Shaping a minibinder for a GspH domain protein

The target is a general secretion pathway GspH domain-containing protein from Candidatus Falkowbacteria, possibly a single domain of it.

Target sequence: MAVITIPALRHYEPSIKLKAESRQLVSDLRYAQQLTVTEQKTHYVEIDLIGKRYLVVKQENPSSPLKTVGLTEGINWQSVTGFDNNRVVFNSYGAVSQAGQIIIVNDQGNTYTINVKPSGYVQLQQ

The binder is a helical miniprotein of 83 residues that starts as: SDFDEIRRQLILALLKIGYEGDDDENRDERQEAVAKAIQIIKDNLNDPDKIDEAEEKIKEVLGDLYDDELRELFELLKRIAAQ

A model of the two together, with the target as the first chain:
């Protein structure tokens, strides 16, 4: 049994926060996918690089996002590739218009990669 | 319509199968099979006369992944189409 002291816990805290935030983004991507299928209306997740946040948006009502989620301090977007306007856009069959990748990073340089496949499947990988 | 609602529930049930066991070594193959099944729905299940054909094609691409929830949803779809 490993005993974790307070200093050792502080060493792992940024990694735990990064994992939790990555899982939240995956959950919100799947939420947007589910909403699109259920309502038969386009939803997307927009990654706001400058604002350090993401938004879950119903395309027909873009001025009133369903969710706005800011990244925790010390967590940043490293890259967002493959998506026009940094929007992961789902269709009524749960697929995406463009496949791509989102990489988030913490101050320690740890990363999580979120892959969005053409089928709309969202995979989290370290 | 009730038909359209069950069709949407089929799509949601299929998506769930692809997410089960995220670190399963067969995850990519399972998700590919699900994507093919959803394409079969897209290509066939706007026509109620093709429900049996669509179900058989989906059973073929899913194999053992074809579960009781999908079976029940197809039975509901057939019942609604017979009305």
């Amino acid at each position: 049994m490993a005993v974790i002291t307070i200093p050792a816990l502080r060493h792992y805290e940024p990694s735990i926060k990064l994992k939790a935030e990555s899982r939240q983004l995956v959950s919100d991507l799947r939420y947007a996918q589910q909403l699109t299928v259920t309502e038969q209306k386009t939803h997307y997740v927009e990654i706001d690089l400058i604002g350090k946040r993401y938004l879950v948006v119903k395309q027909e009502n873009p001025s009133s996002p369903l969710k706005t989620v800011g990244l925790t301090e010390g967590i940043n977007w490293q890259s967002v590739t493959g998506f026009d306007n940094n929007r992961v856009v789902f269709n009524s069959y749960g697929a995406v218009s463009q496949a791509g990748q989102i990489i988030i990073v913490n101050d320690q340089g740890n990363t999580y990669t979120i892959n969005v496949k053409p089928s709309g499947y969202v995979q989290l990988q370290q | 319509s009730d038909f359209d609602e069950i069709r949407r529930q089929l799509i949601l049930a299929l998506l769930k199968i692809g997410y089960e066991g995220d670190d399963d070594e067969n995850r990519d193959e399972r998700q590919e099979a699900v994507a093919k099944a959803i394409q079969i729905i897209k290509d066939n299940l706007n026509d109620p006369d093709k429900i049996d054909e669509a179900e058989e094609k989906i059973k073929e691409v899913l194999g053992d992944l074809y579960d009781d929830e999908l079976r029940e949803l197809f039975e509901l779809l057939k019942r609604i189409a017979a009305q």

The site spans a target helix bearing Arg30, Gln33, Val37 and Thr38, a loop bearing Tyr93, and strands bearing Lys117, Tyr121 and Gln123. The binder faces it with its first two helices. All structures and binding outcomes here are computed, with no experiment behind them. Each candidate is made from the best design so far, called the parent sequence.

1. Binder Val34, on helix 2, rests against target Tyr121. Is binding diminished in the V34E candidate? Yes, it is predicted to be greatly diminished. No reliable bound arrangement emerges, perhaps because a carboxylate is costly to shield from water beside an aromatic ring. The parent sequence stays.

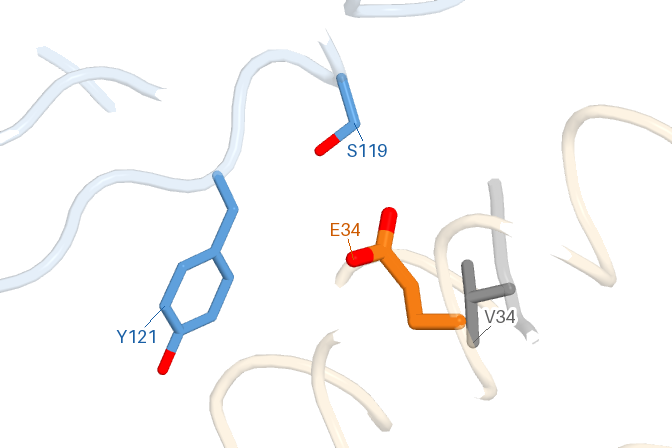
V34E is shown near target Ser119 and Tyr121, with the old side chain gray, the new one orange and the target's residues blue. In every panel, a dashed line is a polar contact in that particular model; the discussion ignores those that don't recur across predictions.

2. On binder helix 1, Leu15 touches target Gln33 and Tyr121, and the backbones of Leu15 and Gly18 hydrogen-bond to that tyrosine. Binder Lys42, on helix 2, lies against target Tyr93. Can L15R, G18Q and K42Q together be regarded as beneficial? No, they are predicted to be detrimental and are dropped. Arg15 bonds to the target backbone at Tyr93, Gly94 and Ser119, while Gln18 meets Tyr121 and Gln42 meets Tyr93. However, binder Val34 and Ile38 lose their packing on those tyrosines, which may outweigh the new bonds.

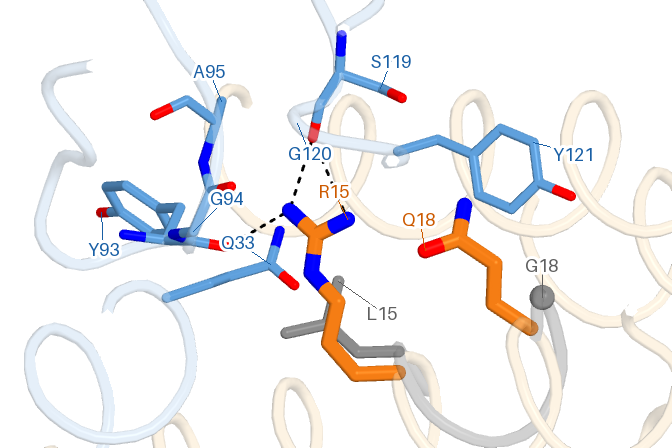
L15R and G18Q are shown with target residues including Gln33, Tyr93, Gly94, Ser119 and Tyr121.

3. Return to binder Val34, beside target Tyr121. Is there any binding penalty from V34Y? Yes, a large predicted one, so valine stays. The new tyrosine touches target Tyr121 and bonds to the Ser119 backbone, but binder Leu15 loses its bond to Tyr121, and binder Arg27 and Asp28 let go of target Gln123. The bulkier ring probably nudges the binder out of position.

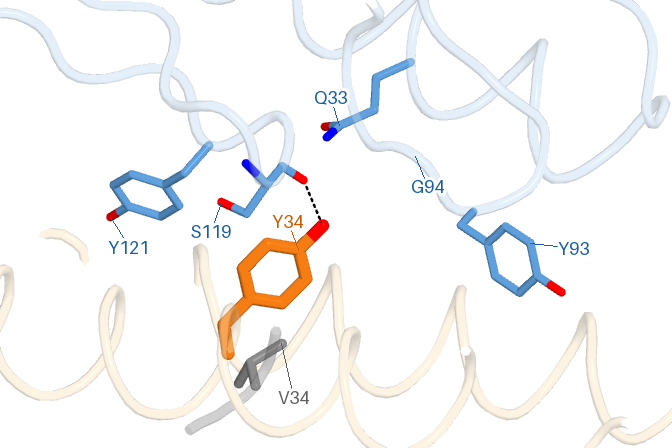
V34Y is shown with target Gln33, Tyr93, Gly94, Ser119 and Tyr121.

4. Binder Tyr19, on helix 1, lies against target Arg30 and Tyr121 and bonds to Gln33 and the Val122 backbone. Its neighbor Gly18 bonds to Tyr121, and binder Arg27, on helix 2, touches target Gln123. Would a candidate with G18K, Y19N and R27H be preferred over the parent sequence? No, the parent is predicted to bind far better and is retained. The candidate has no dependable placement. Losing the well-connected ring is a plausible cause, although the edits cannot be separated.

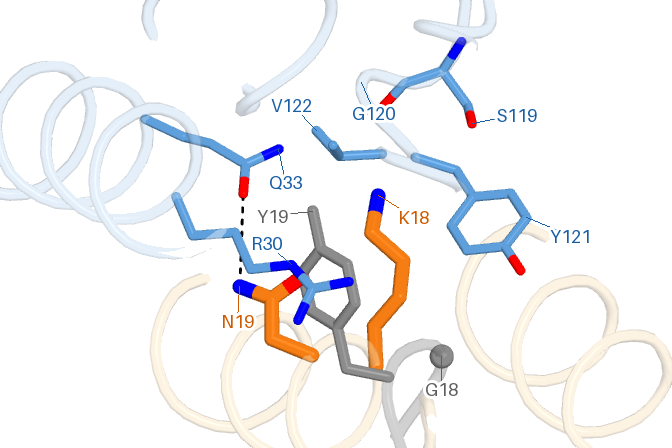
Y19N and G18K are shown with target residues including Arg30, Gln33, Tyr121 and Val122.

5. The same binder positions face target Tyr121, Arg30, Gln33 and Gln123. What would you expect G18V, Y19L and R27K to do to binding? They probably weaken it greatly, and are discarded. Again no convincing complex forms. Leucine cannot supply tyrosine's side-chain hydrogen bonds, and valine may crowd the close approach that glycine allows.

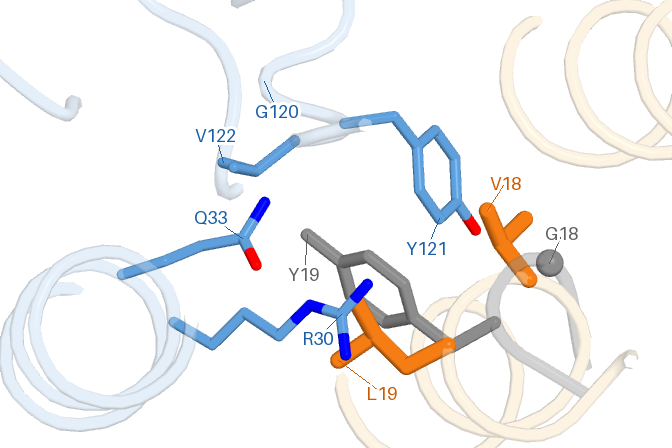
Y19L and G18V are laid onto the parent's pose near target Arg30, Gln33, Tyr121 and Val122.

6. Binder Asp22, on helix 1, forms a salt bridge with target Arg30. On helix 2, Asp28 pairs with target Lys117 and bonds to Gln123, while Lys42 touches target Tyr93. Is binding diminished with D22Q, D28W and K42L? Yes, severely in the prediction, so the parent stands. The binder's position becomes uncertain, possibly because both acidic partners of those positive target residues disappear at once.

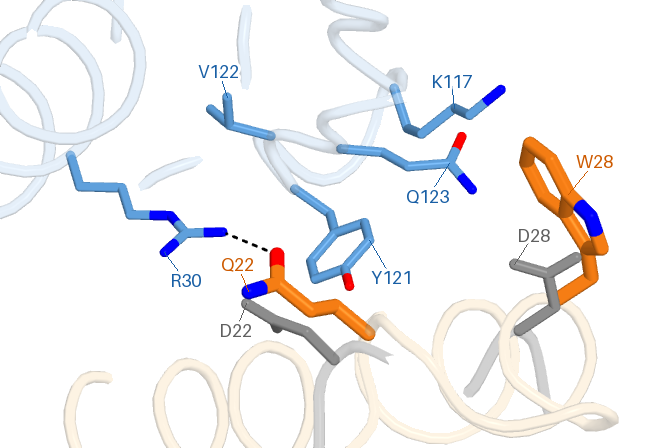
D28W and D22Q are shown with target residues including Arg30, Lys117 and Gln123.

7. Along binder helix 1, Arg8 bonds to the target's Thr38 backbone and touches Gln40, Leu12 covers target Val37, and Tyr19 reaches target Arg30, Gln33 and Tyr121. Can R8Y, L12F and Y19S be considered helpful? No, they are predicted to be very harmful and are rejected. No trustworthy arrangement is found. The added rings may fit poorly, but this candidate also sacrifices Tyr19, so the blame cannot be assigned.

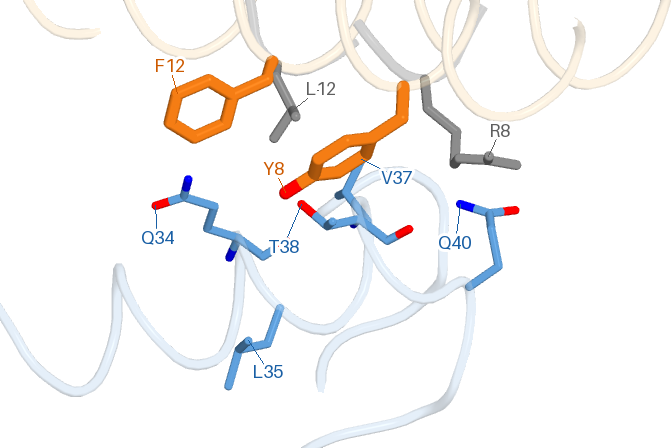
R8Y and L12F are laid onto the parent's pose near target Gln34, Val37, Thr38 and Gln40.

8. Binder Ile38, on helix 2, presses against target Tyr93. Does I38G carry any binding penalty? Yes, a heavy computed one, and isoleucine stays. Glycine makes no lasting target contact, and the backbone bonds from binder Leu15 and Gly18 to target Tyr121 vanish too. The isoleucine probably helps seat the wider interface, and glycine may also loosen the helix.

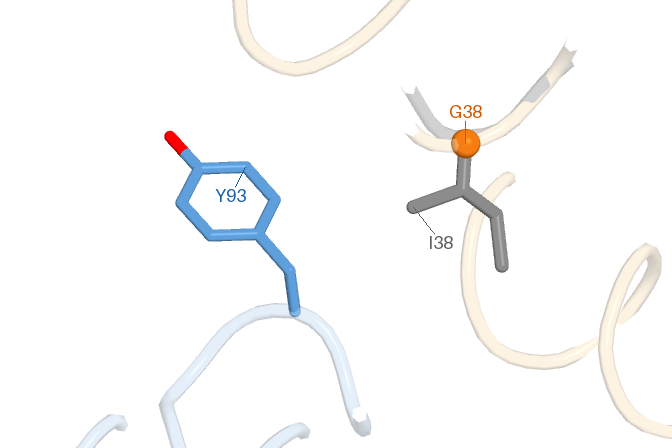
I38G is shown with target Tyr93.

9. Binder Leu12 meets target Val37, while on helix 2 Ala35 just grazes target Ser119 and Ile38 meets target Tyr93. Would L12M, A35S and I38E be preferred over the parent sequence? No, the parent is expected to bind far better and remains. The candidate finds no well-defined position. A charge replacing the nonpolar contact with Tyr93 is a reasonable suspect, given I38G, though the other edits may contribute.

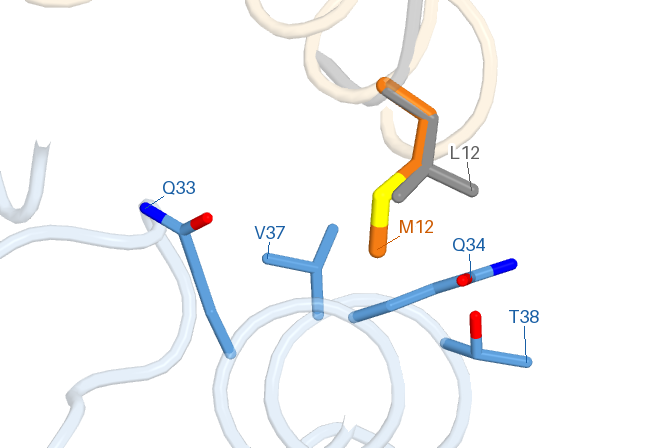
L12M is laid onto the parent's pose near target Gln33, Gln34, Val37 and Thr38.

10. Binder Leu15 nestles against target Gln33 and Tyr121. What should L15T do to the strength of binding, if anything? It is predicted to weaken it sharply, so leucine is kept. The complex can no longer be modelled with confidence. Threonine is shorter and less suited to a helix, and probably cannot fill the space that a longer side chain reaches.

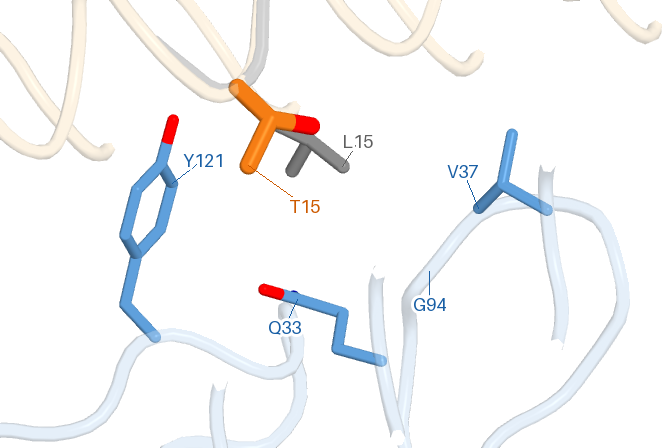
L15T is laid onto the parent's pose near target Gln33, Val37, Gly94 and Tyr121.

11. Binder Arg8 engages target Thr38 and Gln40, whereas Gly21 on helix 1 and Lys78 on helix 4 have no stable target partner. Is binding diminished with R8E, G21Q and K78R? Yes, predicted binding falls, and the parent is unchanged. Glu8 still touches Gln40 but loses Thr38, and the other two gain no contact. A likely factor is that glutamate cannot donate the hydrogen bond arginine offers a backbone carbonyl.

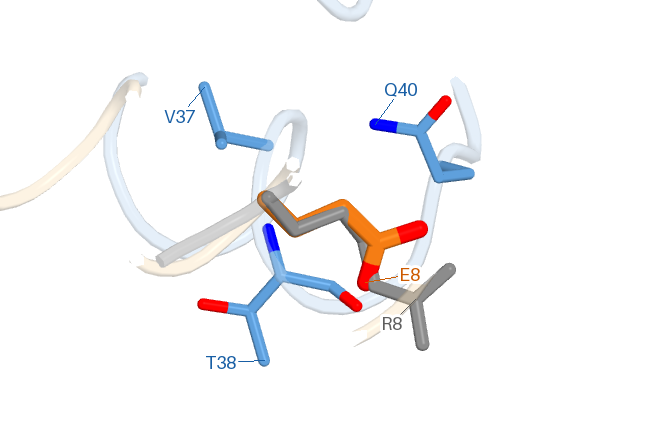
R8E is shown with target Val37, Thr38 and Gln40.

12. Binder Ile11, on helix 1, spans target Val37 and Tyr93, while binder Arg8 holds target Thr38 and Asp22 pairs with target Arg30. Can R8E, I11M and D22T be called beneficial? No, they are modelled as strongly detrimental and are set aside. No clear binding mode survives. Removing polar anchors at both ends of the helix's contact face may be responsible, with methionine's role unresolved.

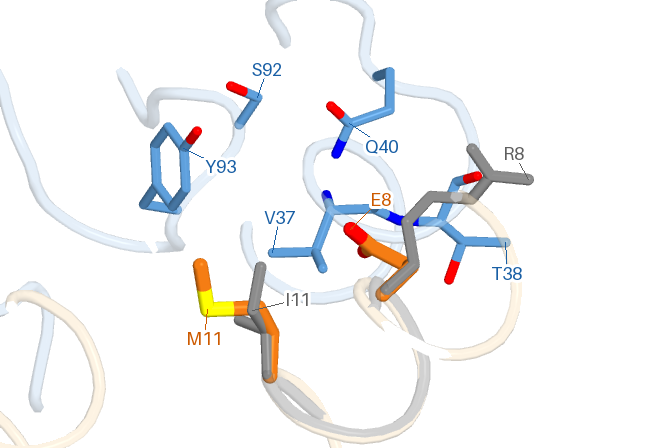
R8E and I11M are laid onto the parent's pose near target Val37, Thr38, Gln40 and Tyr93.

13. Binder Lys42 lies along target Tyr93. Any binding penalty from K42F? Yes, a large one is predicted, and lysine remains. One might imagine the two rings stacking, yet no reliable complex appears. This spot may need a flexible chain with a polar tip, which would fit glutamine's keeping the contact earlier.

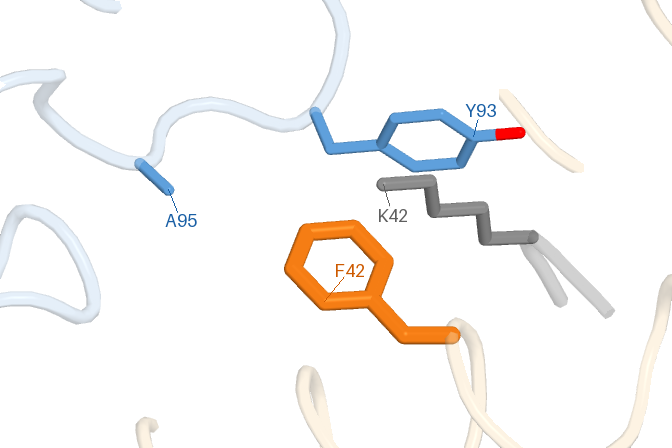
K42F is shown with target Tyr93 and Ala95.

14. Binder Asp23 sits in the loop between helices 1 and 2, with no persistent target contact. Would D23E be preferred over the parent sequence? Yes, it is predicted to bind better, and it becomes the new parent. Glu23 has no regular target partner either, so its contacts do not explain the gain. The longer side chain may suit the loop while preserving its charge.

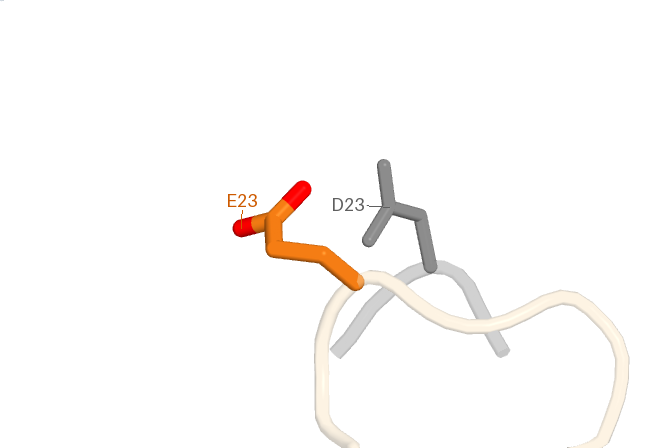
D23E is shown with no target residue close enough to draw.

15. In this parent, binder Asp28 bonds to target Gln123, while the binder's Ile6 on helix 1 and its own Arg30 on helix 2 do not steadily touch the target. What would you expect from I6V, D28E and R30I? They probably strengthen binding, and all three pass into the parent sequence. Glu28 keeps the Gln123 bond. Binder Tyr19 gains target Gln34 but leaves Tyr121, binder Asp22 gains a bond to Tyr121, and binder Leu15 and Gln31 lose bonds to Tyr121 and Gln123 respectively. The longer acid may let the interface resettle, but no single edit can claim the credit.

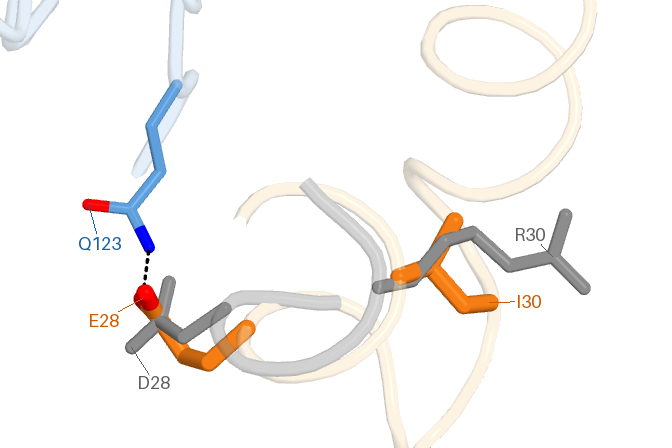
D28E and R30I are shown with target Gln123.

16. Binder Glu5, Asn44 and Leu76, on helices 1, 2 and 4, make no sustained contact with the target. Is binding diminished with E5K, N44Y and L76E? No, it is predicted to be enhanced, and the edits are carried forward. None of the new residues engages the target steadily, so their contacts offer no explanation. An effect on the binder's own fold or charge distribution is possible.

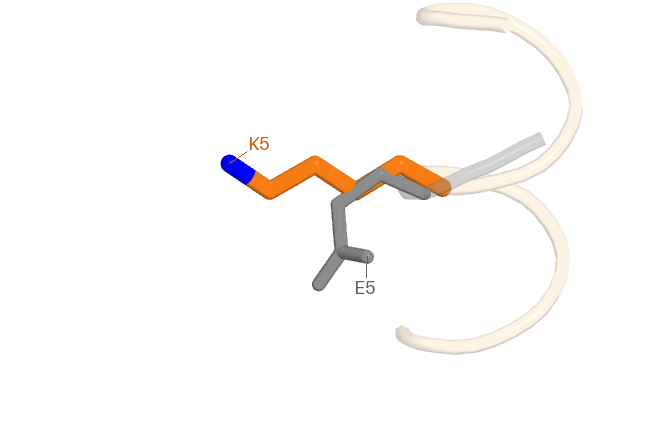
E5K is shown with no target residue near enough to draw.

The best design overall combines E5K, I6V, D23E, D28E, R30I, N44Y and L76E. It is predicted to bind far better than the start, with a confidently modelled interface.

Final sequence: SDFDKVRRQLILALLKIGYEGDEDENREEIQEAVAKAIQIIKDYLNDPDKIDEAEEKIKEVLGDLYDDELRELFEELKRIAAQ

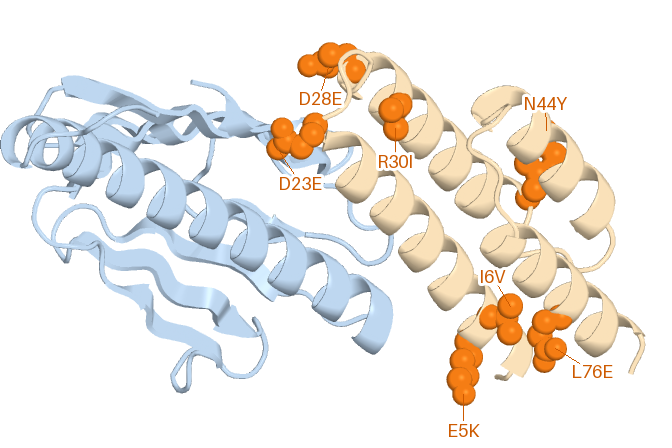
The whole final complex is shown with the target pale blue, the binder pale orange and side chains that differ from the start as orange spheres.

What, then, does this target want from a binder? The predictions favor an aliphatic center, with binder Ile11 and Leu12 over target Val37, Leu15 against target Gln33, and Ile38 on target Tyr93, joined there by flexible Lys42 and hydrogen-bonding Arg7. They also favor compact Val34 over a charged or bulky replacement, even though it makes no steady contact in the final complex.

Around that center they favor matched polar groups: binder Arg8 donating to the target's Thr38 backbone, Tyr19 lying on target Arg30 and bonding to Gln33, Asp22 pairing with target Arg30, and Glu28 meeting target Lys117 and Gln123. Binder Arg27 and Gln31 add packing on target Gln123 and Tyr121.

The predictions disfavor shortening binder Leu15 or Ile38 and placing rings at binder positions 34 or 42. Replacing binder Arg8, Gly18, Tyr19 or Asp22 also fares poorly, though that evidence comes only from combined edits. The favored candidates preserve the chemistry of the contact face, at most lengthening an acid there, and vary positions outside it.